Q: The target is a bacterial HTH arsR-type domain-containing protein, or possibly one domain of it.

Target sequence: MRAFDVLGDPVRRRILELLAEGERTSGAVTEVITAEFGISQPAVSQHLRVLRDTGFATVRAEGTRRLYAVDAAPLREVDAWLDRFRTR

Starting minibinder: PNFPKFNKEEKEIAIEILNEILQDILEAHDIRKAELEELGDTKGYVLAHLPTFALMSGVVEAIEEIKNQ

Co-folded model of the target and the binder:
Amino acid sequence: MRAFDVLGDPVRRRILELLAEGERTSGAVTEVITAEFGISQPAVSQHLRVLRDTGFATVRAEGTRRLYAVDAAPLREVDAWLDRFRTR
Amino acid sequence: PNFPKFNKEEKEIAIEILNEILQDILEAHDIRKAELEELGDTKGYVLAHLPTFALMSGVVEAIEEIKNQ
């Protein structure tokens, strides 16, 4: 479950919360996440790559900047996992 | 794990209660999801999945711990 594995990481969940508040550069995300979790800038960049590659985040160019935004597309797999536990 | 040791009957009851909690979480999620879809609130829709996933994962883990006593 690739989407399921993405949401199992508390750092990635926090990044998605930030992006849901509005589009952000990787630098803006990095500043918050390194302060909150004490992880390195390369570690934050790797989380952003996972979010992009799995479809949870999209990136658009704005001049020399790249803006990340949240996307709902991979939630279909999360919902499939949730459905496994339905009995009603 | 912080769970007390259960006898066989107590395990069955505890697991039944936890499964009912799973169903309540799913029902609340479905209601919230439908509201956010109707509003066209894509960002809220993504965000709503985070606490649901965390709660479901925690309850599922508790069930597994009880089963493995």
């Amino acid at each position: 479950m690739r989407a399921f594995d993405v949401l199992g990481d508390p750092v990635r969940r926090r990044i998605l919360e930030l992006l849901a508040e509005g589009e952000r550069t990787s630098g803006a995300v990095t500043e918050v996440i390194t302060a909150e979790f004490g992880i390195s800038q390369p570690a934050v960049s790797q989380h952003l790559r996972v979010l992009r590659d799995t479809g949870f985040a999209t990136v658009r160019a704005e001049g020399t900047r790249r803006l990340y935004a949240v996307d709902a597309a991979p939630l279909r797999e999360v919902d499939a996992w949730l459905d496994r536990f339905r009995t009603r | 794990p912080n769970f007390p040791k259960f006898n066989k009957e107590e395990k069955e009851i505890a697991i039944e209660i936890l499964n009912e909690i799973l169903q309540d979480i799913l029902e609340a999620h479905d209601i919230r999801k439908a509201e956010l879809e109707e509003l066209g609130d894509t960002k809220g829709y993504v965000l709503a999945h985070l606490p649901t996933f965390a709660l479901m994962s925690g309850v599922v883990e508790a069930i597994e711990e009880i089963k493995n006593q």

A: All structures and binding outcomes here are computed predictions rather than measurements.

Q: What does the first round's substitution, E20M in the binder's first helix, do?

A: It is about as good a predicted binder as the start, which remains the best design so far. E20 forms a salt bridge with the target's R88, while methionine finds no lasting partner. Binder L22 also loses target F85, and binder Q23 loses side contacts with R86 and R88. The salt bridge appears dispensable.

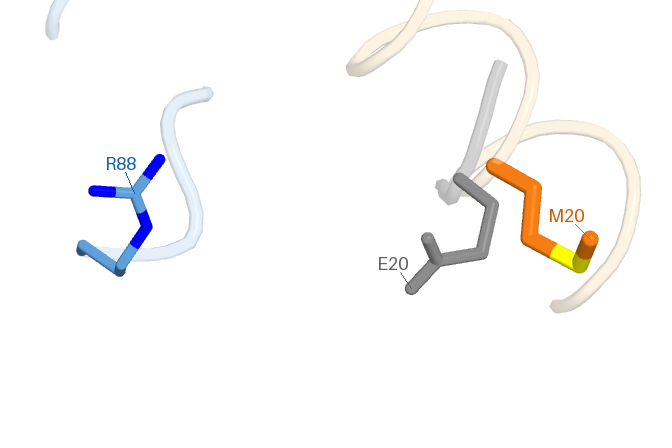
E20M beside target R88, with the old side chain gray, the new one orange and target residues blue. These views use one predicted model apiece and draw its polar contacts as dashes; the discussion ignores those that don't recur across predictions.

Q: What about L50K, in the second helix?

A: This is a much poorer predicted binder. Leucine rests against the target's L7, R13 and L16, whereas the lysine variant cannot be placed reliably on the target. A positive charge probably sits badly between leucines and an arginine.

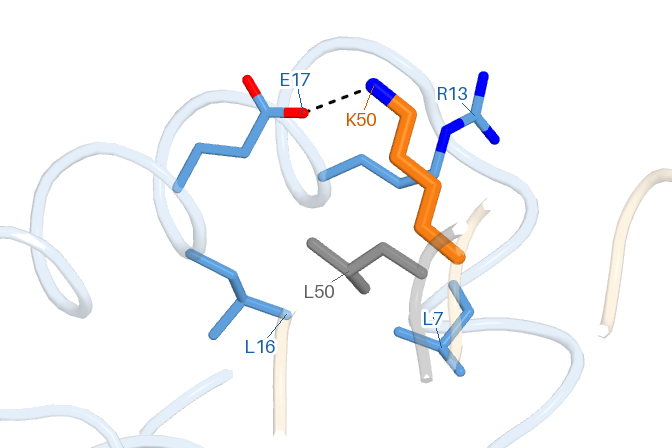
L50K with target L7, R13, L16 and E17.

Q: And F53E, a turn further along?

A: The variant is a poorer predicted binder. Phenylalanine touches the target's F4, L7, G8 and W81. Glutamate still reaches F4 and L7 and hydrogen-bonds to the G8 backbone, but loses W81, and binder E27 loses its salt bridge to R88. A polar bond seems a weak replacement for a ring in such oily surroundings.

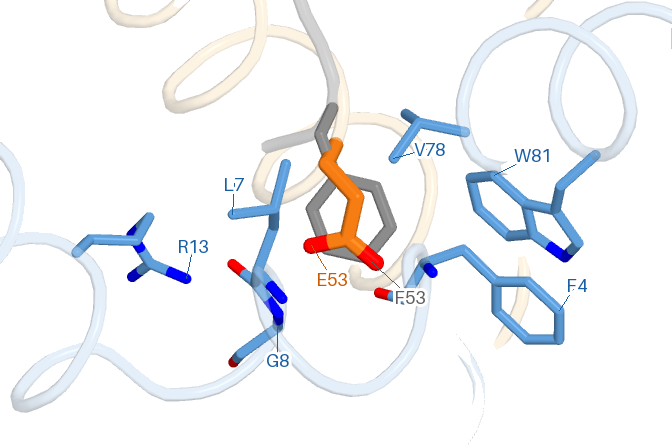
F53E with target F4, L7, G8, R13, V78 and W81.

Q: How does L36A, in the first helix, fare?

A: It gives a better predicted binder and becomes the best design so far. Neither side chain has a lasting target contact. Elsewhere, binder H29 gains target L82 and binder Y45 gains A72, while the binder's Q23, K43 and L50 lose R86, V70 and R13, respectively. The helices may settle differently, but the contacts do not clearly explain the gain.

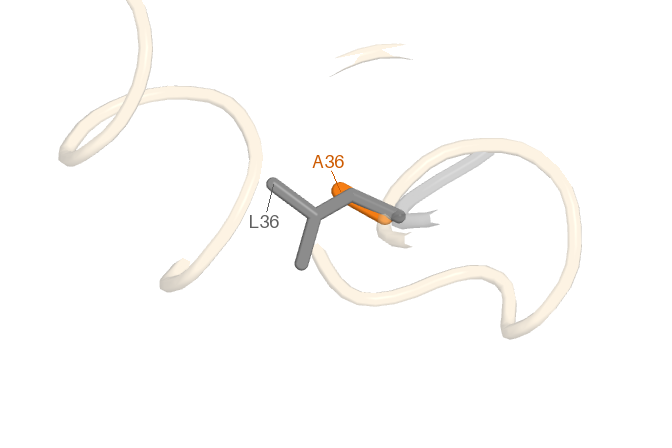
L36A, with no target residue close enough to draw.

Q: With A36 carried forward, what does L26A do in the same helix?

A: A much poorer predicted binder results. Leucine lies against the target's L82 and R86; alanine only grazes F85 and R86. Binder Q23 also loses its hydrogen bonds to the backbone of F85 and T87, and binder L50 loses L7. Leucine's bulk probably both covers this patch and steadies neighboring contacts.

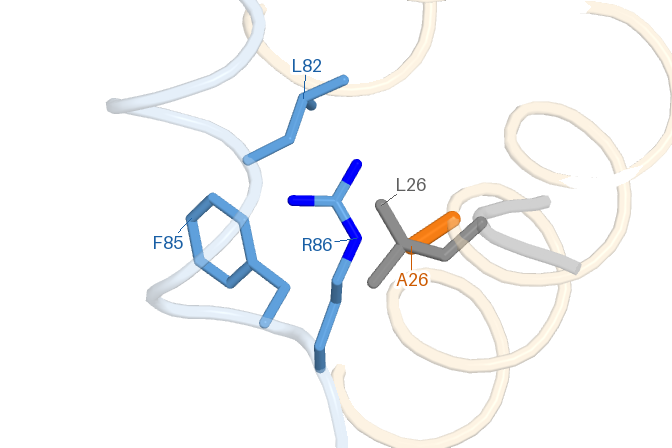
L26A with target L82, F85 and R86.

Q: What happens with Y45F, in the second helix?

A: It is neither a better nor a poorer predicted binder, so Y45 stays. Both rings touch the target's A72 and L75, but only tyrosine hydrogen-bonds to D79. That suggests the hydroxyl adds little.

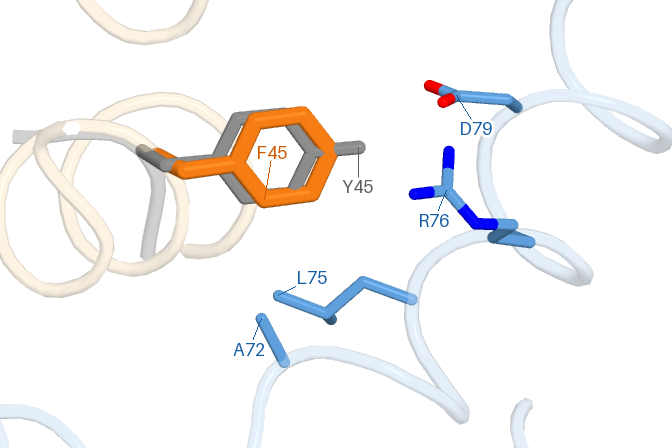
Y45F with target A72, L75, R76 and D79.

Q: And D24P, in the first helix?

A: That makes a poorer predicted binder. D24 pairs with target R88 in the starting design, but has no stable partner in the best design so far, and neither does proline. The likely cost is internal: proline lacks the backbone NH that a helix needs for hydrogen bonding, and tends to kink it.

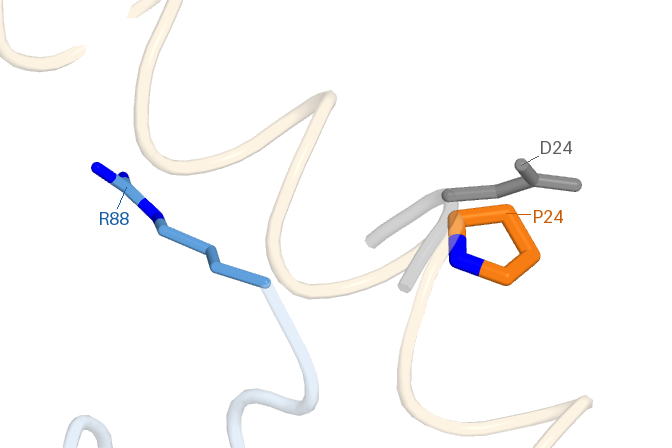
D24P near target R88.

Q: What does F53K do in the second helix?

A: It is a poorer predicted binder than the best design so far. The ring here touches the target's F4, L7, V78 and W81. Lysine keeps F4, L7 and W81 and hydrogen-bonds to the F4 backbone, but loses V78. Its flexible, charged chain presumably fills this hydrophobic site less well.

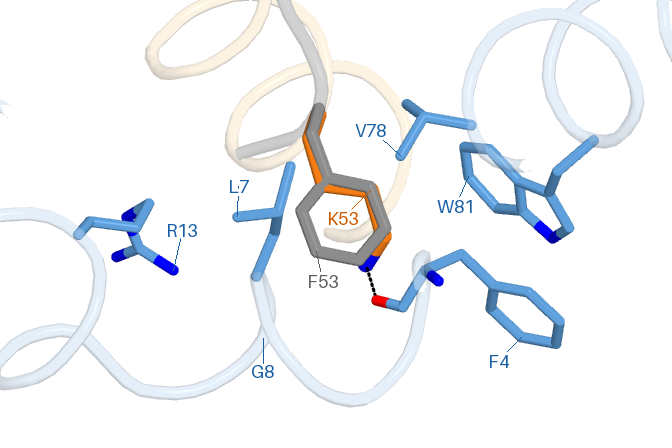
F53K with target F4, L7, G8, R13, V78 and W81.

Q: How about P51K, also in the second helix?

A: This one is a better predicted binder, making L36A+P51K the best design so far. Neither residue has a persistent target contact, and the rest of the interface is unchanged. Replacing proline may regularize the helix between binder L50 and F53, though the contacts themselves offer no explanation.

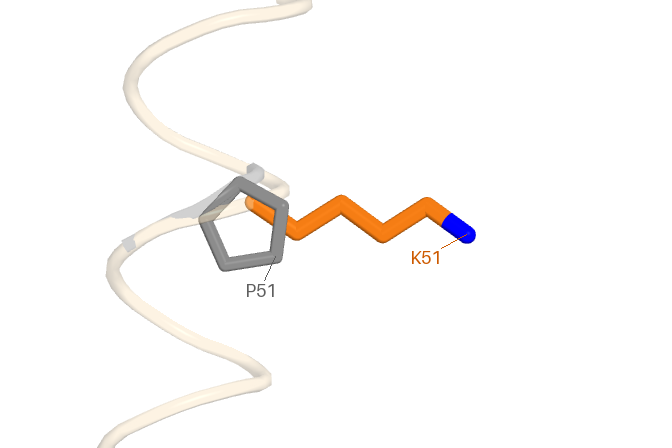
P51K, with no target residue within drawing range.

Q: On that background, what comes of L22I in the first helix?

A: The result is an equally good predicted binder, or nearly so, and L22 stays. Leucine and isoleucine both lean on the target's F85, which apparently accepts either hydrophobic shape.

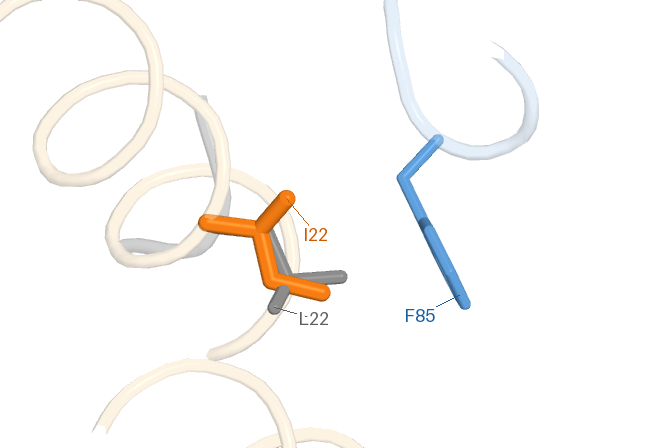
L22I beside target F85.

Q: And M56K, in the second helix?

A: It yields a poorer predicted binder. Lysine touches the same target residues as methionine: W81, L82 and F85. Among other shifts, binder E20 regains its salt bridge to R88, while the binder's H29, H49 and L50 lose L82, V78 and L7, respectively. Placing a charge among nonpolar side chains is probably costly even when the neighbors stay the same.

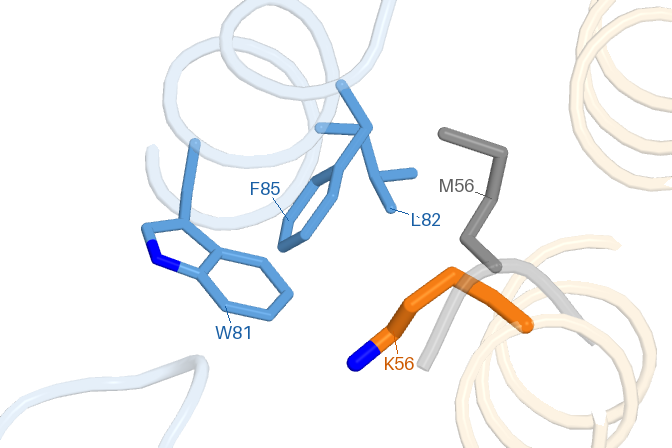
M56K with target W81, L82 and F85.

Q: What about D41S, in the loop between the helices?

A: It is a comparable predicted binder and is not carried forward. Neither aspartate nor serine engages the target consistently, and although binder L50 loses target L7, the charge on this loop residue seems to matter little.

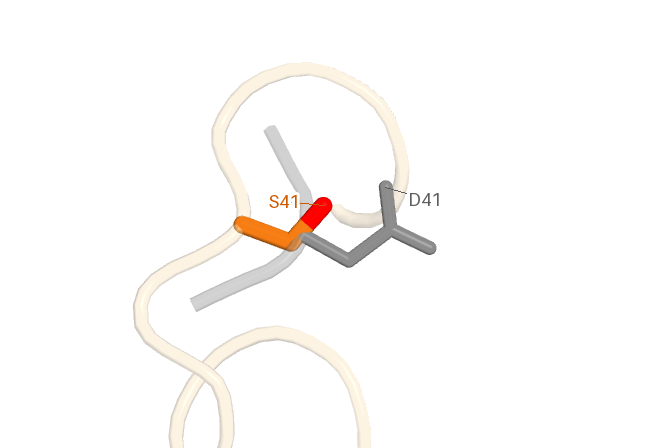
D41S, with no target residue near enough to show.

Q: How does F53Q fare in the second helix?

A: It is a poorer predicted binder. Glutamine keeps the ring's contacts with target F4, L7 and G8 and hydrogen-bonds to the F4 backbone, but loses W81. Binder M56 also loses W81, and binder T52 loses L82. Since glutamine is neutral, charge alone cannot explain the setbacks here; the missing hydrophobic ring is the likelier common cause.

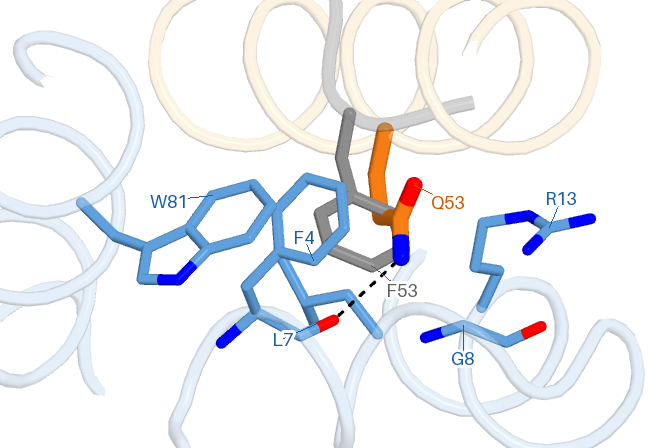
F53Q with target F4, L7, G8, R13 and W81.

Q: What does V60F do, further along that helix?

A: The substitution produces a poorer predicted binder. Both side chains touch the target's F85. With phenylalanine, binder E20 bonds to R88, but the binder's V46, H49 and L50 lose L75, V78 and L7, respectively. The larger ring may lever the helix away from its hydrophobic contacts.

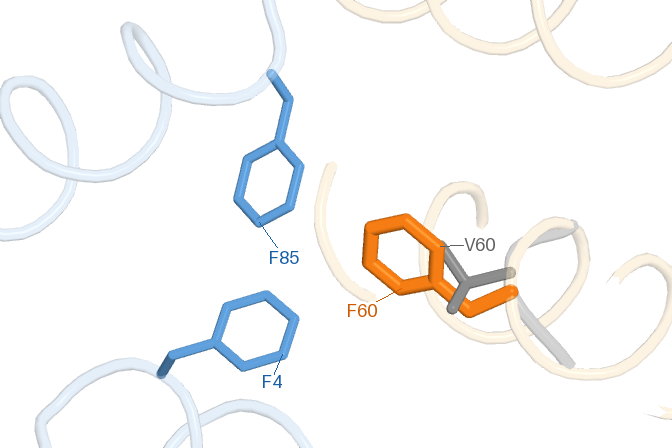
V60F with target F4 and F85, the old binder laid onto the new pose.

Q: What happens with L50K now that A36 and K51 are present?

A: Again it is a much poorer predicted binder. Leucine here touches the target's L7, L16 and E17, while lysine touches only R13 and forms no salt bridge with E17. The site appears to need a nonpolar side chain on either background.

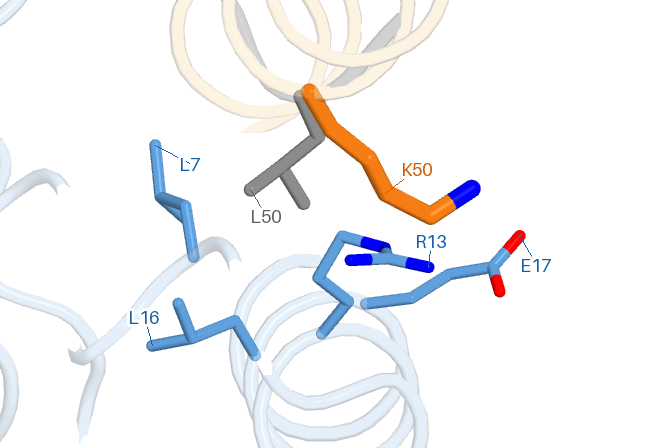
L50K with target L7, R13, L16 and E17.

Q: And F53K on this same background?

A: It too is a poorer predicted binder. Lysine retains the target's F4, L7 and W81 but loses G8. Binder H49 gains a contact with D79 and binder L50 one with R13, yet these apparently cannot make up for the ring.

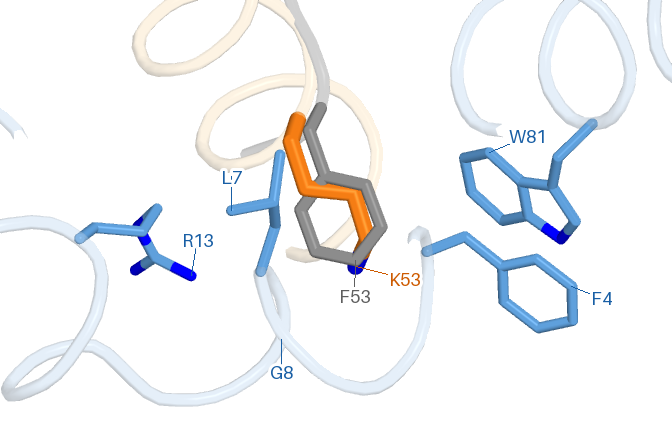
F53K with target F4, L7, G8, R13 and W81.

Q: Which design comes out best overall?

A: L36A+P51K, a much better predicted binder than the start, with a confidently modelled interface.

Final sequence: PNFPKFNKEEKEIAIEILNEILQDILEAHDIRKAEAEELGDTKGYVLAHLKTFALMSGVVEAIEEIKNQ

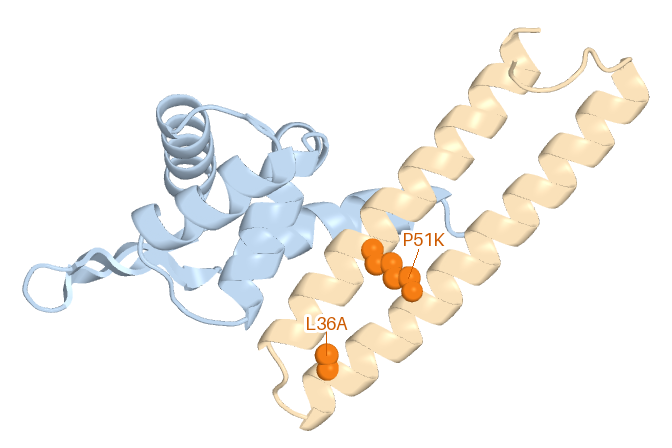
The final complex, with the target pale blue, the binder pale orange and the side chains changed from the start as orange spheres.

Q: What does this target want from a binder?

A: The predictions favor hydrophobic side chains from both helices covering its nonpolar surface. Binder position 50 suits leucine, against target L7 and L16, and position 26 needs more bulk than alanine, against L82, F85 and R86; substitutions at these positions cost the most. Position 53 favors phenylalanine among target F4, L7, G8 and W81, and position 56 favors methionine over lysine beside W81, L82 and F85. Next to F85, position 22 takes leucine or isoleucine, while position 60 prefers valine to a large ring. Position 45 accepts tyrosine or phenylalanine against A72 and L75.

Polar contacts border this core: binder Q23 bonds to the backbone of target F85 and T87, binder D30 pairs with R86, and the binder's H29, K33 and H49 meet D79. None is substituted, so their individual worth is unknown, whereas E20's salt bridge and Y45's hydrogen bond look expendable.

The predictions argue against charged or polar side chains in the hydrophobic core, and against proline within the helices. They favor alanine at 36 and lysine at 51, neither in steady contact with the target, which suggests that the binder's own shape matters alongside its contacts.